Side-chain replacements in an antibody Fv against an ArsR-type domain protein

The target was an HTH arsR-type domain-containing protein from Desulfurococcaceae.

Target sequence: MSRREIDDVLLSKARVKILKKLLSKGEMNISQIIDETRLNYNTVVKHLEYLTNAGLVEELRLGRARVFRPNWLNPKVRVLEALLNELSLLEEGV

Starting Fv, with the heavy and light chains each numbered sequentially: VH: EVQLVESGGGLVQPGGSLRLSCAASGFTDDISDVSWVRQAPGKGLEWVASIETDDGDADYADSVKGRFTISADTSKNTAYLQMNSLRAEDTAVYYCARQEEDNPLNGLWGQGTLVTVSS VL: DIQMTQSPSSLSASVGDRVTITCRASQDVDNLVAWYQQKPGKAPKLLIYSASKLQSGVPSRFSGSGSGTDFTLTISSLQPEDFATYYCQQSTYGDYTFGQGTKVEIK

Co-folded model of the target and the binder:
Amino acid sequence: MSRREIDDVLLSKARVKILKKLLSKGEMNISQIIDETRLNYNTVVKHLEYLTNAGLVEELRLGRARVFRPNWLNPKVRVLEALLNELSLLEEGV
Amino acid sequence: EVQLVESGGGLVQPGGSLRLSCAASGFTDDISDVSWVRQAPGKGLEWVASIETDDGDADYADSVKGRFTISADTSKNTAYLQMNSLRAEDTAVYYCARQEEDNPLNGLWGQGTLVTVSS
Amino acid sequence: DIQMTQSPSSLSASVGDRVTITCRASQDVDNLVAWYQQKPGKAPKLLIYSASKLQSGVPSRFSGSGSGTDFTLTISSLQPEDFATYYCQQSTYGDYTFGQGTKVEIK
């Protein structure tokens, strides 16, 4: 169910880390995501497939390059961005 | 400071089984992937398996797929490598390596545990 | 299945020499190459990640460069403690392959 998918998004620290980078950087390829998150290749690919299947991220194929960006047409993306920004501000205040 | 200690190595006959442990001592504030890397005597390094500690998803090298199982118990801050159907070519020192939030992939290594598969 | 080929397989050098080790990937691995140092009887130690970024605590005489298929580890002024075997590793495609190693011996 799509409601349960939103809950599941937040259950993985690695997946949240990837989503936060995409939300802040816009478009990224897999190598950039690995470099910025320090996650291994298989972990990054797994979570990008999850996020794409959940409709939160979209993949662009530019020749052989795989480029990913937030799916801003999905209103859940804006809600997640707002939530993650608020949580980041609270963590900095600690 | 986090330190890694491998254990469980030893002498085993072909077809036998062993379970290796990789225990982290100290406190960690974040998740990391745990990897097992092995080194046969006098040879180079070979990646064996990796696990994402927060959901238990694992990946394996083709040479061990179907015979080895990596797992993690985050409550004990410990990863395991269950090795079944062992072969002579599995003889190696087995290292665990771990990424932490402040370190890149494979930035923290244990000292290794020796597995010898011999009749 | 990406092969990583190191060159040379071994070398001898004097303290103070500039040492260069190369690693060639069989396919484009972007900048996702790491370099490790391993001394006899010890675990590997990460030196360089993402081709050129220096790991914390590693002396600045170590540097890395390259992208795509050709990568280089450089030791600008070899020290006695740098006697070791060096490995490159790619982490771009799920097989995480290492090079075969380069043994550096001090004359």

All structures and binding effects described here were predicted by computation, and none was measured.

The heavy D55N + Q99E mutant's predicted affinity for the target decreased relative to the starting design, which served as the template. Heavy D55, in CDR-H2, had formed a salt bridge with target K46, while heavy Q99, in CDR-H3, had rested against target R38 and hydrogen-bonded to its backbone. Asparagine lacks the charge for a salt bridge, which may explain the decline. However, the mutant could not be placed reliably on the target, and neither replacement was tested alone. Both were discarded.

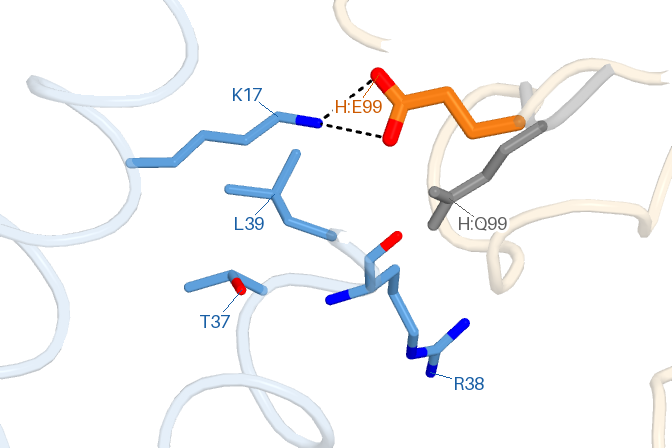
Heavy Q99E with target K17, T37, R38 and L39, showing the old side chain in gray, the new one in orange and target residues in blue. Here and below, any dashes link polar atoms that lie close in one sampled model; some don't hold up in repeat predictions, and the text doesn't count them.

The next mutant carried heavy P104S + light G94L, and the computed outcome for binding was a decline. Heavy P104, in CDR-H3, had only grazed target R38, and light G94, in CDR-L3, had brushed target Y41 and N42. Such faint contacts explained little, and no dependable binding geometry emerged. Proline and glycine both influence backbone conformation, so altered loop shapes were one possible cause. The template was kept.

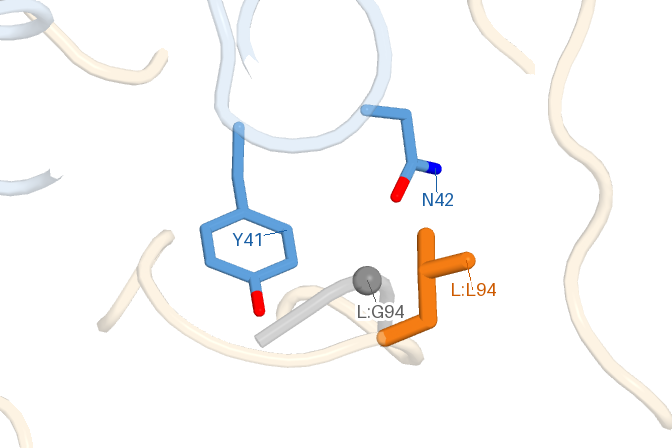
Light G94L, overlaid on the earlier design's pose, with target Y41 and N42.

Per the model, light S91G + Y96H probably impaired recognition of the target. Within CDR-L3, light S91 had scarcely reached target I34 and Y41. Light Y96 had been far more involved, lying along target N40, Y41 and N42 and hydrogen-bonding to N40 and to the backbone of the other two. The smaller histidine may have been unable to span this stretch, although the mutant's position on the target was uncertain. Neither replacement was retained.

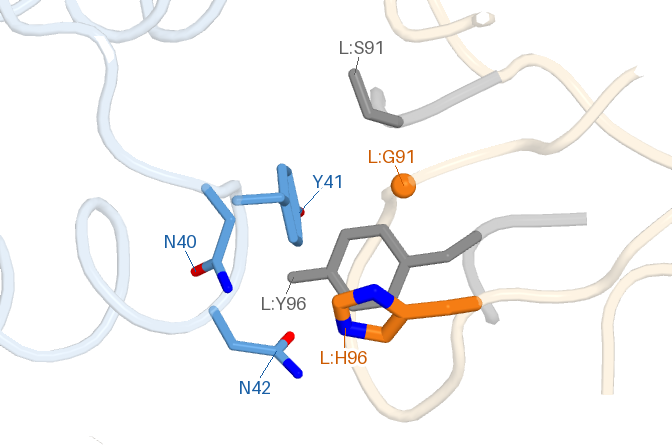
Light S91G + Y96H with target N40, Y41 and N42.

The predicted effect of heavy Q99N + D102R on binding, judged against the template, was an improvement. The shorter amide of heavy N99 preserved the contacts with target R38 and added a hydrogen bond to N40 in the same target loop. Meanwhile, heavy D33 moved its hydrogen bond with N40 to that residue's backbone, and light Y96 lost one to N40. Heavy position 102 made no lasting contact as either aspartate or arginine. The rearranged hydrogen bonds offered a plausible explanation, but the charge reversal could have helped indirectly. This mutant became the template.

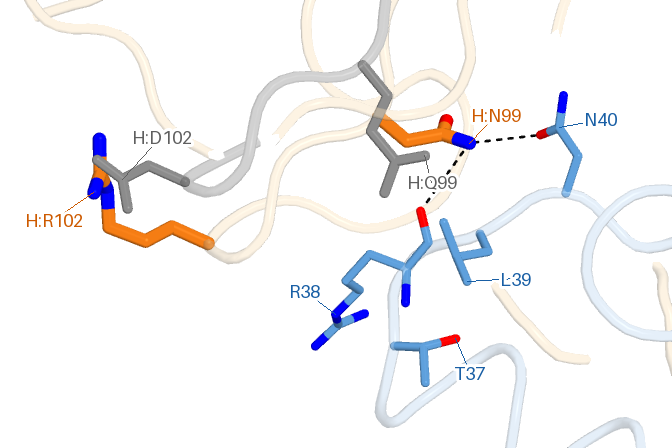
Heavy Q99N + D102R with target T37, R38, L39 and N40.

Light N31Y + L32F, when placed in the template, seemed unfavorable to modelled binding. In CDR-L1, light N31 had hydrogen-bonded to target S31, and light L32 had fitted against the target's helical residues S31, I34 and Y41. Adjacent aromatic rings may have been too bulky here, though there was no trustworthy structure to confirm crowding. The pair was dropped.

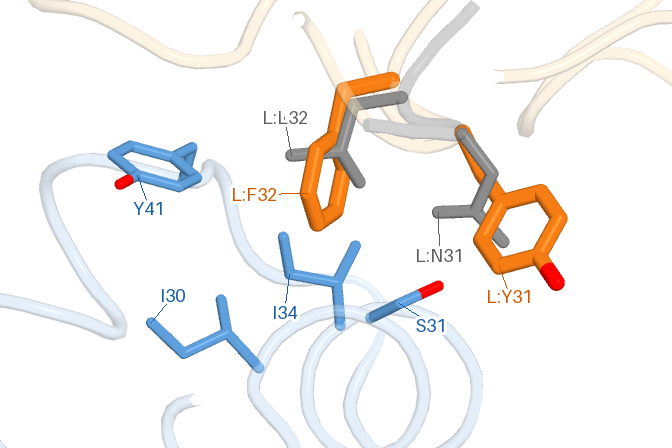
Light N31Y + L32F with target I30, S31, I34 and Y41.

With heavy D33N + E52K swapped in, the antibody was predicted to end up a much weaker binder. Heavy D33, in CDR-H1, had hydrogen-bonded to target T43 and the N40 backbone. Heavy E52, in CDR-H2, had formed a salt bridge with target K46 and a hydrogen bond with H47. The new contacts could not be established, but the mutant removed two negative charges and introduced a lysine at a position facing K46, making repulsion a reasonable suspect. The template stayed as it was.

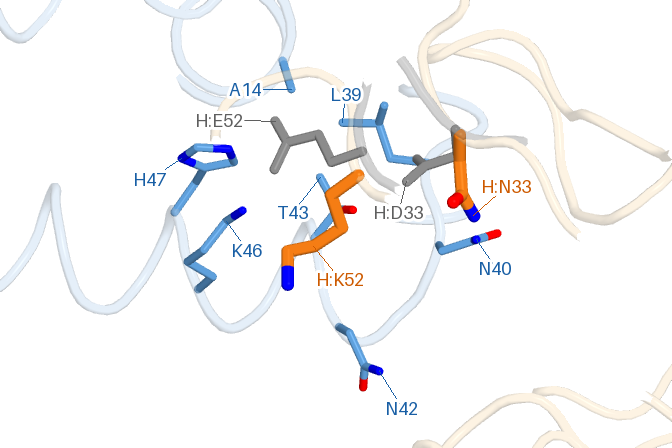
Heavy D33N + E52K, overlaid on the earlier design's pose, with target A14, L39, N40, N42, T43, K46 and H47.

The heavy D55W + light Y49E mutant's computed affinity decreased sharply. Tryptophan put a large neutral ring where heavy D55 had paired with target K46. Light Y49, a framework residue, had lightly touched target D35 and R38, so a glutamate there could have met either a like or an opposite charge. Loss of the K46 salt bridge was the simpler explanation, but no convincing complex was obtained. Both replacements were set aside.

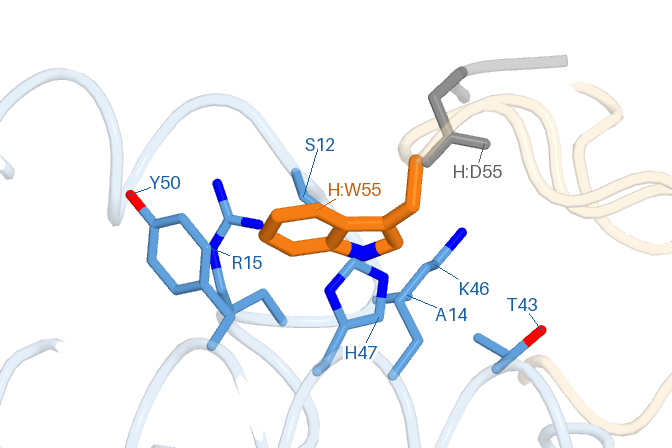
Heavy D55W, overlaid on the earlier design's pose, with target S12, A14, R15, T43, K46, H47 and Y50.

The template next received heavy D33Y + E100D, and the predicted outcome for binding was an improvement. Heavy Y33 lay against target N40 without the aspartate's hydrogen bonds, and heavy position 100 remained in marginal contact with target R38. CDR-H2 also rearranged its contacts. Heavy D54 lost a hydrogen bond to the target K13 backbone but gained contact with A14 and a salt bridge with K17. Heavy E52 gave up its bonds to target K46 and H47 and settled against L39. The benefit may have come from this wider refitting, and it could not be assigned to either replacement alone. Both were carried into the new template.

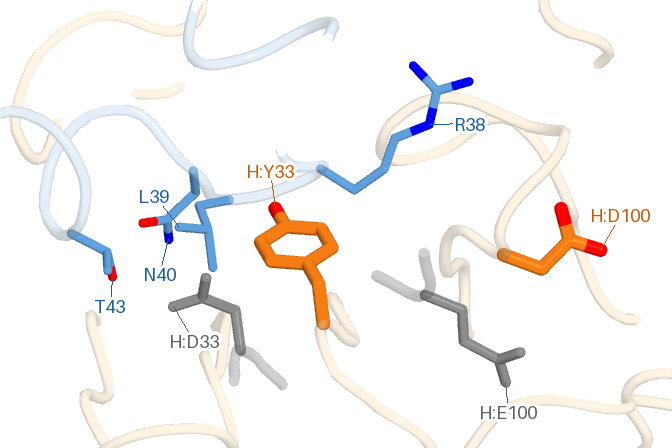
Heavy D33Y + E100D with target R38, L39, N40 and T43.

According to the model, heavy D55Y + D57E probably weakened recognition of the target. By now heavy D55 hydrogen-bonded to target S12 and H47 as well as pairing with K46. Tyrosine merely leaned on S12 and H47, and the neighboring heavy D54 lost its salt bridge to target K17. Heavy E57 kept the bridge that D57 had made to K46, so suspicion fell mainly on position 55, where ring contact seemed a poor substitute for a carboxylate. The mutant was not adopted.

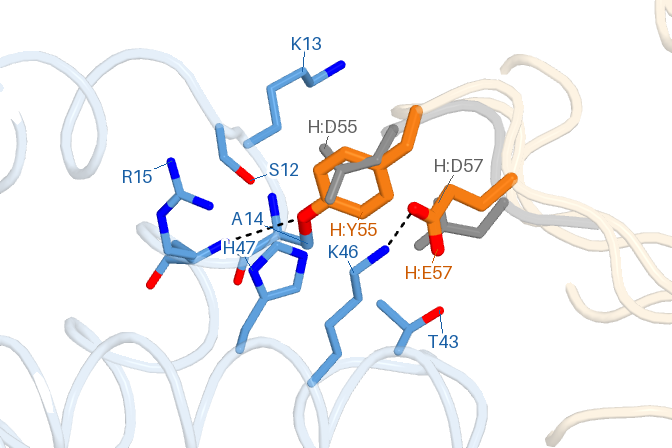
Heavy D55Y + D57E with target S12, K13, A14, R15, T43, K46 and H47.

Judged against the template, the effect of light Y49T + Y93W was a reduction in predicted binding. The short light T49 lost the tyrosine's faint contact with target D35. In CDR-L3, light Y93 had sat against target Y41, whereas tryptophan hardly touched it, suggesting that the larger ring fitted less well. Heavy D30 and I31 gained contacts around target K13, but heavy D54 lost its contacts with A14 and K17, and heavy E52 its contact with L39. The template was retained.

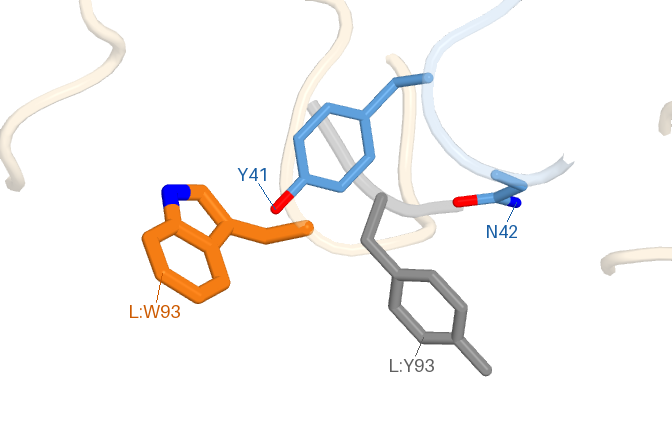
Light Y93W with target Y41 and N42.

Placed in the template, heavy P104R + light Y93Q appeared unfavorable to computed binding. Heavy R104 brought a positive charge close to target R38, which the proline had only skimmed, and heavy N103 took over from heavy L105 in packing against R38. Light Q93 still reached target Y41. Repulsion between the arginines was therefore the more evident liability, though it was not isolated. Neither replacement went forward.

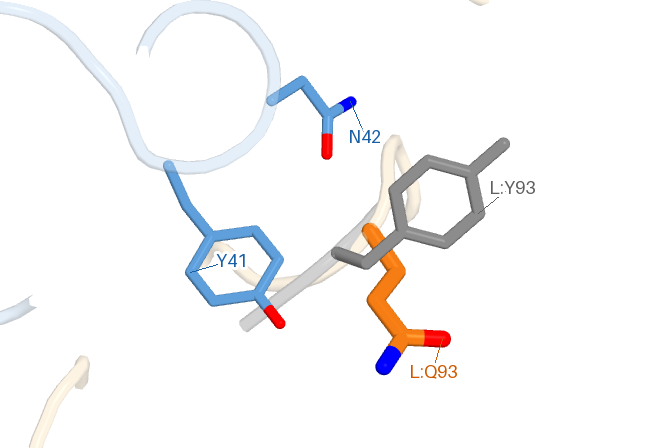
Light Y93Q with target Y41 and N42.

Swapping in heavy E52L + L105T left a weaker binder in the prediction. Heavy E52 had lain against target L39, N40 and T43, but leucine made only glancing contact with A14 and T43. In CDR-H3, heavy L105 had covered target R38 and N40, while threonine found no stable partner. The antibody shifted, and although heavy Y33 gained hydrogen bonds to target N40, heavy D54 lost its bridge to K17 and heavy D55 its bond to H47. The losses apparently outweighed the gains, and the template stood.

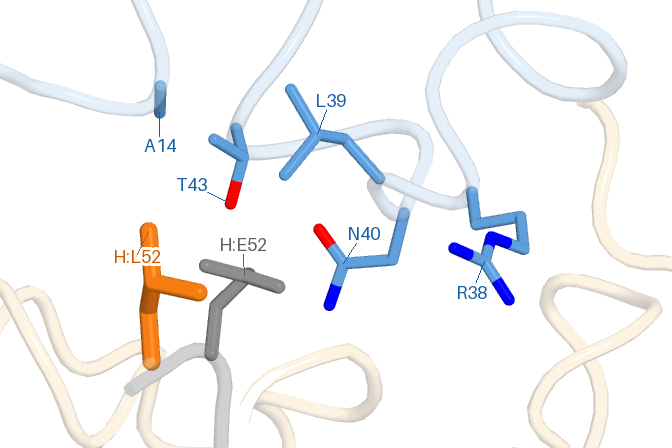
Heavy E52L with target A14, R38, L39, N40 and T43.

The heavy E52T + light Y93K mutant's predicted affinity was roughly maintained. Heavy T52 hydrogen-bonded to target N40 and T43, light K93 preserved the contact with target Y41, and heavy L105 gained contact with target I34. In this combination, neither the acid at heavy 52 nor the ring at light 93 seemed essential, although opposing effects could have cancelled. With no clear gain, the template was unchanged.

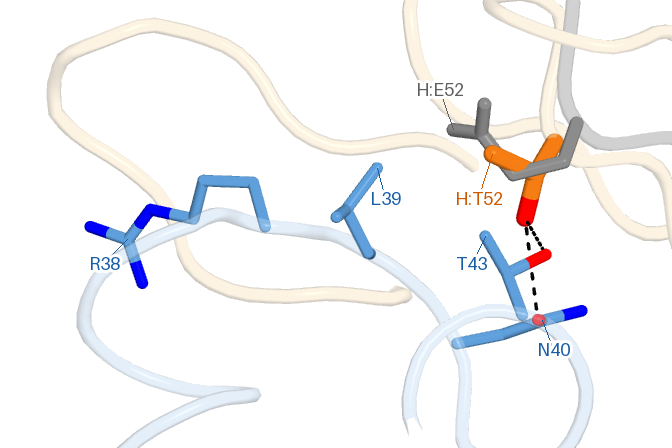
Heavy E52T with target R38, L39, N40 and T43.

Heavy D55E + L105Y was then introduced, and the modelled outcome for binding was an improvement. Heavy E55 kept the hydrogen bonds to target S12 and H47 and the salt bridge to K46, using a longer side chain. Heavy Y105 left target R38 and N40 and only brushed I34. As the antibody shifted, heavy D30 gained a salt bridge to target K17 and heavy I31 settled on K13 and A14. Heavy D54 lost its packing on those two residues, as did heavy E52 on target L39. The replaced residues' own contacts did not explain the gain, which may have come from closer engagement of CDR-H1. This mutant became the template.

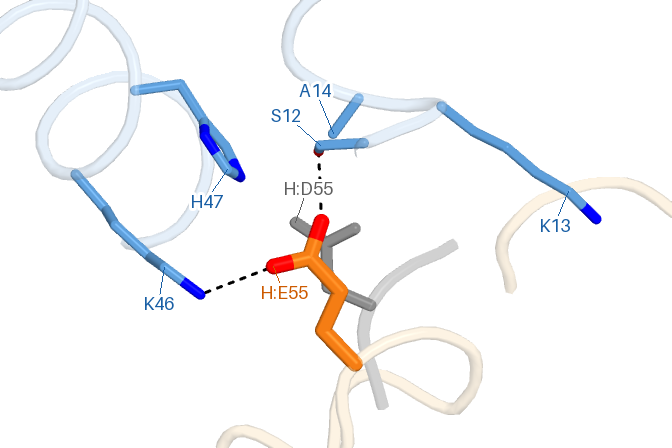
Heavy D55E with target S12, K13, A14, K46 and H47.

Per the model, heavy I31D + light Y93D probably impaired recognition of the target severely. Heavy I31 had supplied a nonpolar surface for target K13, A14 and L39. Aspartate kept only L39 of these and formed a salt bridge with target K17, while heavy D30 switched from K17 to K13. Light D93 made little contact with target Y41 and N42, and light D30 lost its hydrogen bond to target S31. The new charge pairing apparently could not repay the lost packing, perhaps because carboxylates are costly to remove from water. Both replacements were rejected.

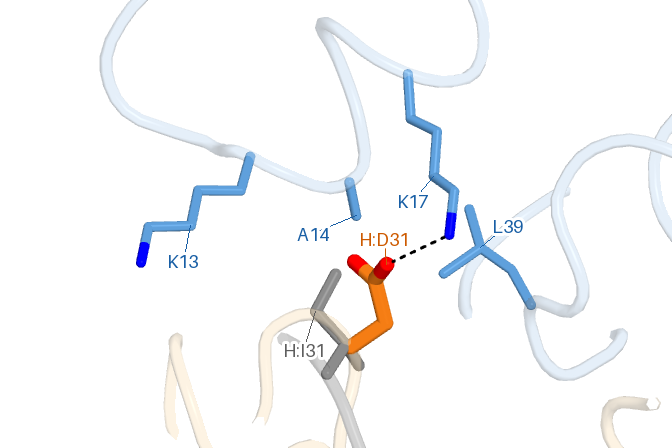
Heavy I31D with target K13, A14, K17 and L39.

The best design overall carried heavy D33Y + D55E + Q99N + E100D + D102R + L105Y, with the light chain unchanged. Its predicted binding was far better than that of the starting design, and its interface was modelled with moderate confidence.

Final Fv: VH: EVQLVESGGGLVQPGGSLRLSCAASGFTDDISYVSWVRQAPGKGLEWVASIETDEGDADYADSVKGRFTISADTSKNTAYLQMNSLRAEDTAVYYCARNDERNPYNGLWGQGTLVTVSS VL: DIQMTQSPSSLSASVGDRVTITCRASQDVDNLVAWYQQKPGKAPKLLIYSASKLQSGVPSRFSGSGSGTDFTLTISSLQPEDFATYYCQQSTYGDYTFGQGTKVEIK

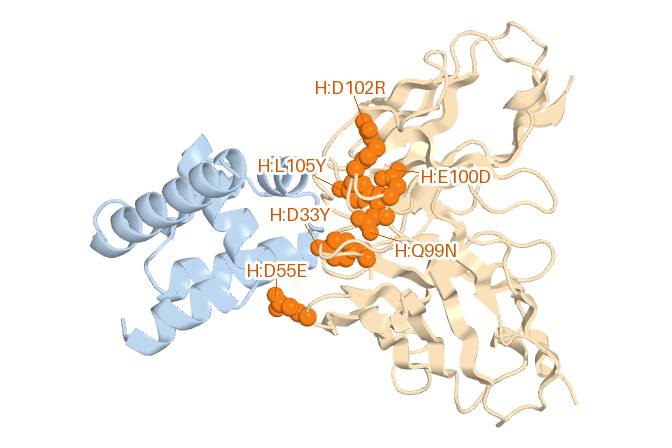
The whole final complex, with the target in pale blue, the binder in pale orange and side chains that differ from the start as orange spheres.

Because replacements came in pairs, the preferences at single positions remained inferences. The predictions favored acids facing the target's helical lysines: heavy D30 at K17, and heavy E55 and D57 at K46, with E55 also bonding to target S12 and H47. Beside these, they favored nonpolar or aromatic surfaces, with heavy I31 on target K13, A14 and L39, heavy Y33 on L39 and N40, and heavy P104 along the R38 to N40 loop. Heavy Y33 also hydrogen-bonded to target T43 and the N40 backbone. On the light chain, they favored small polar D30 and N31 at target S31, aliphatic L32 at I34 and Y41, positive K53 at D35, and the hydrogen-bonding Y96 at N40. Light 93 accepted tyrosine or lysine against target Y41, and heavy 52 accepted glutamate or threonine.

The predictions disfavored mutants that removed the acid at heavy 55, put a positive charge at heavy 52 or 104, enlarged light 31 and 32, replaced the tyrosine at light 49 or 96, or traded the packing of heavy 31 and light 93 for aspartates.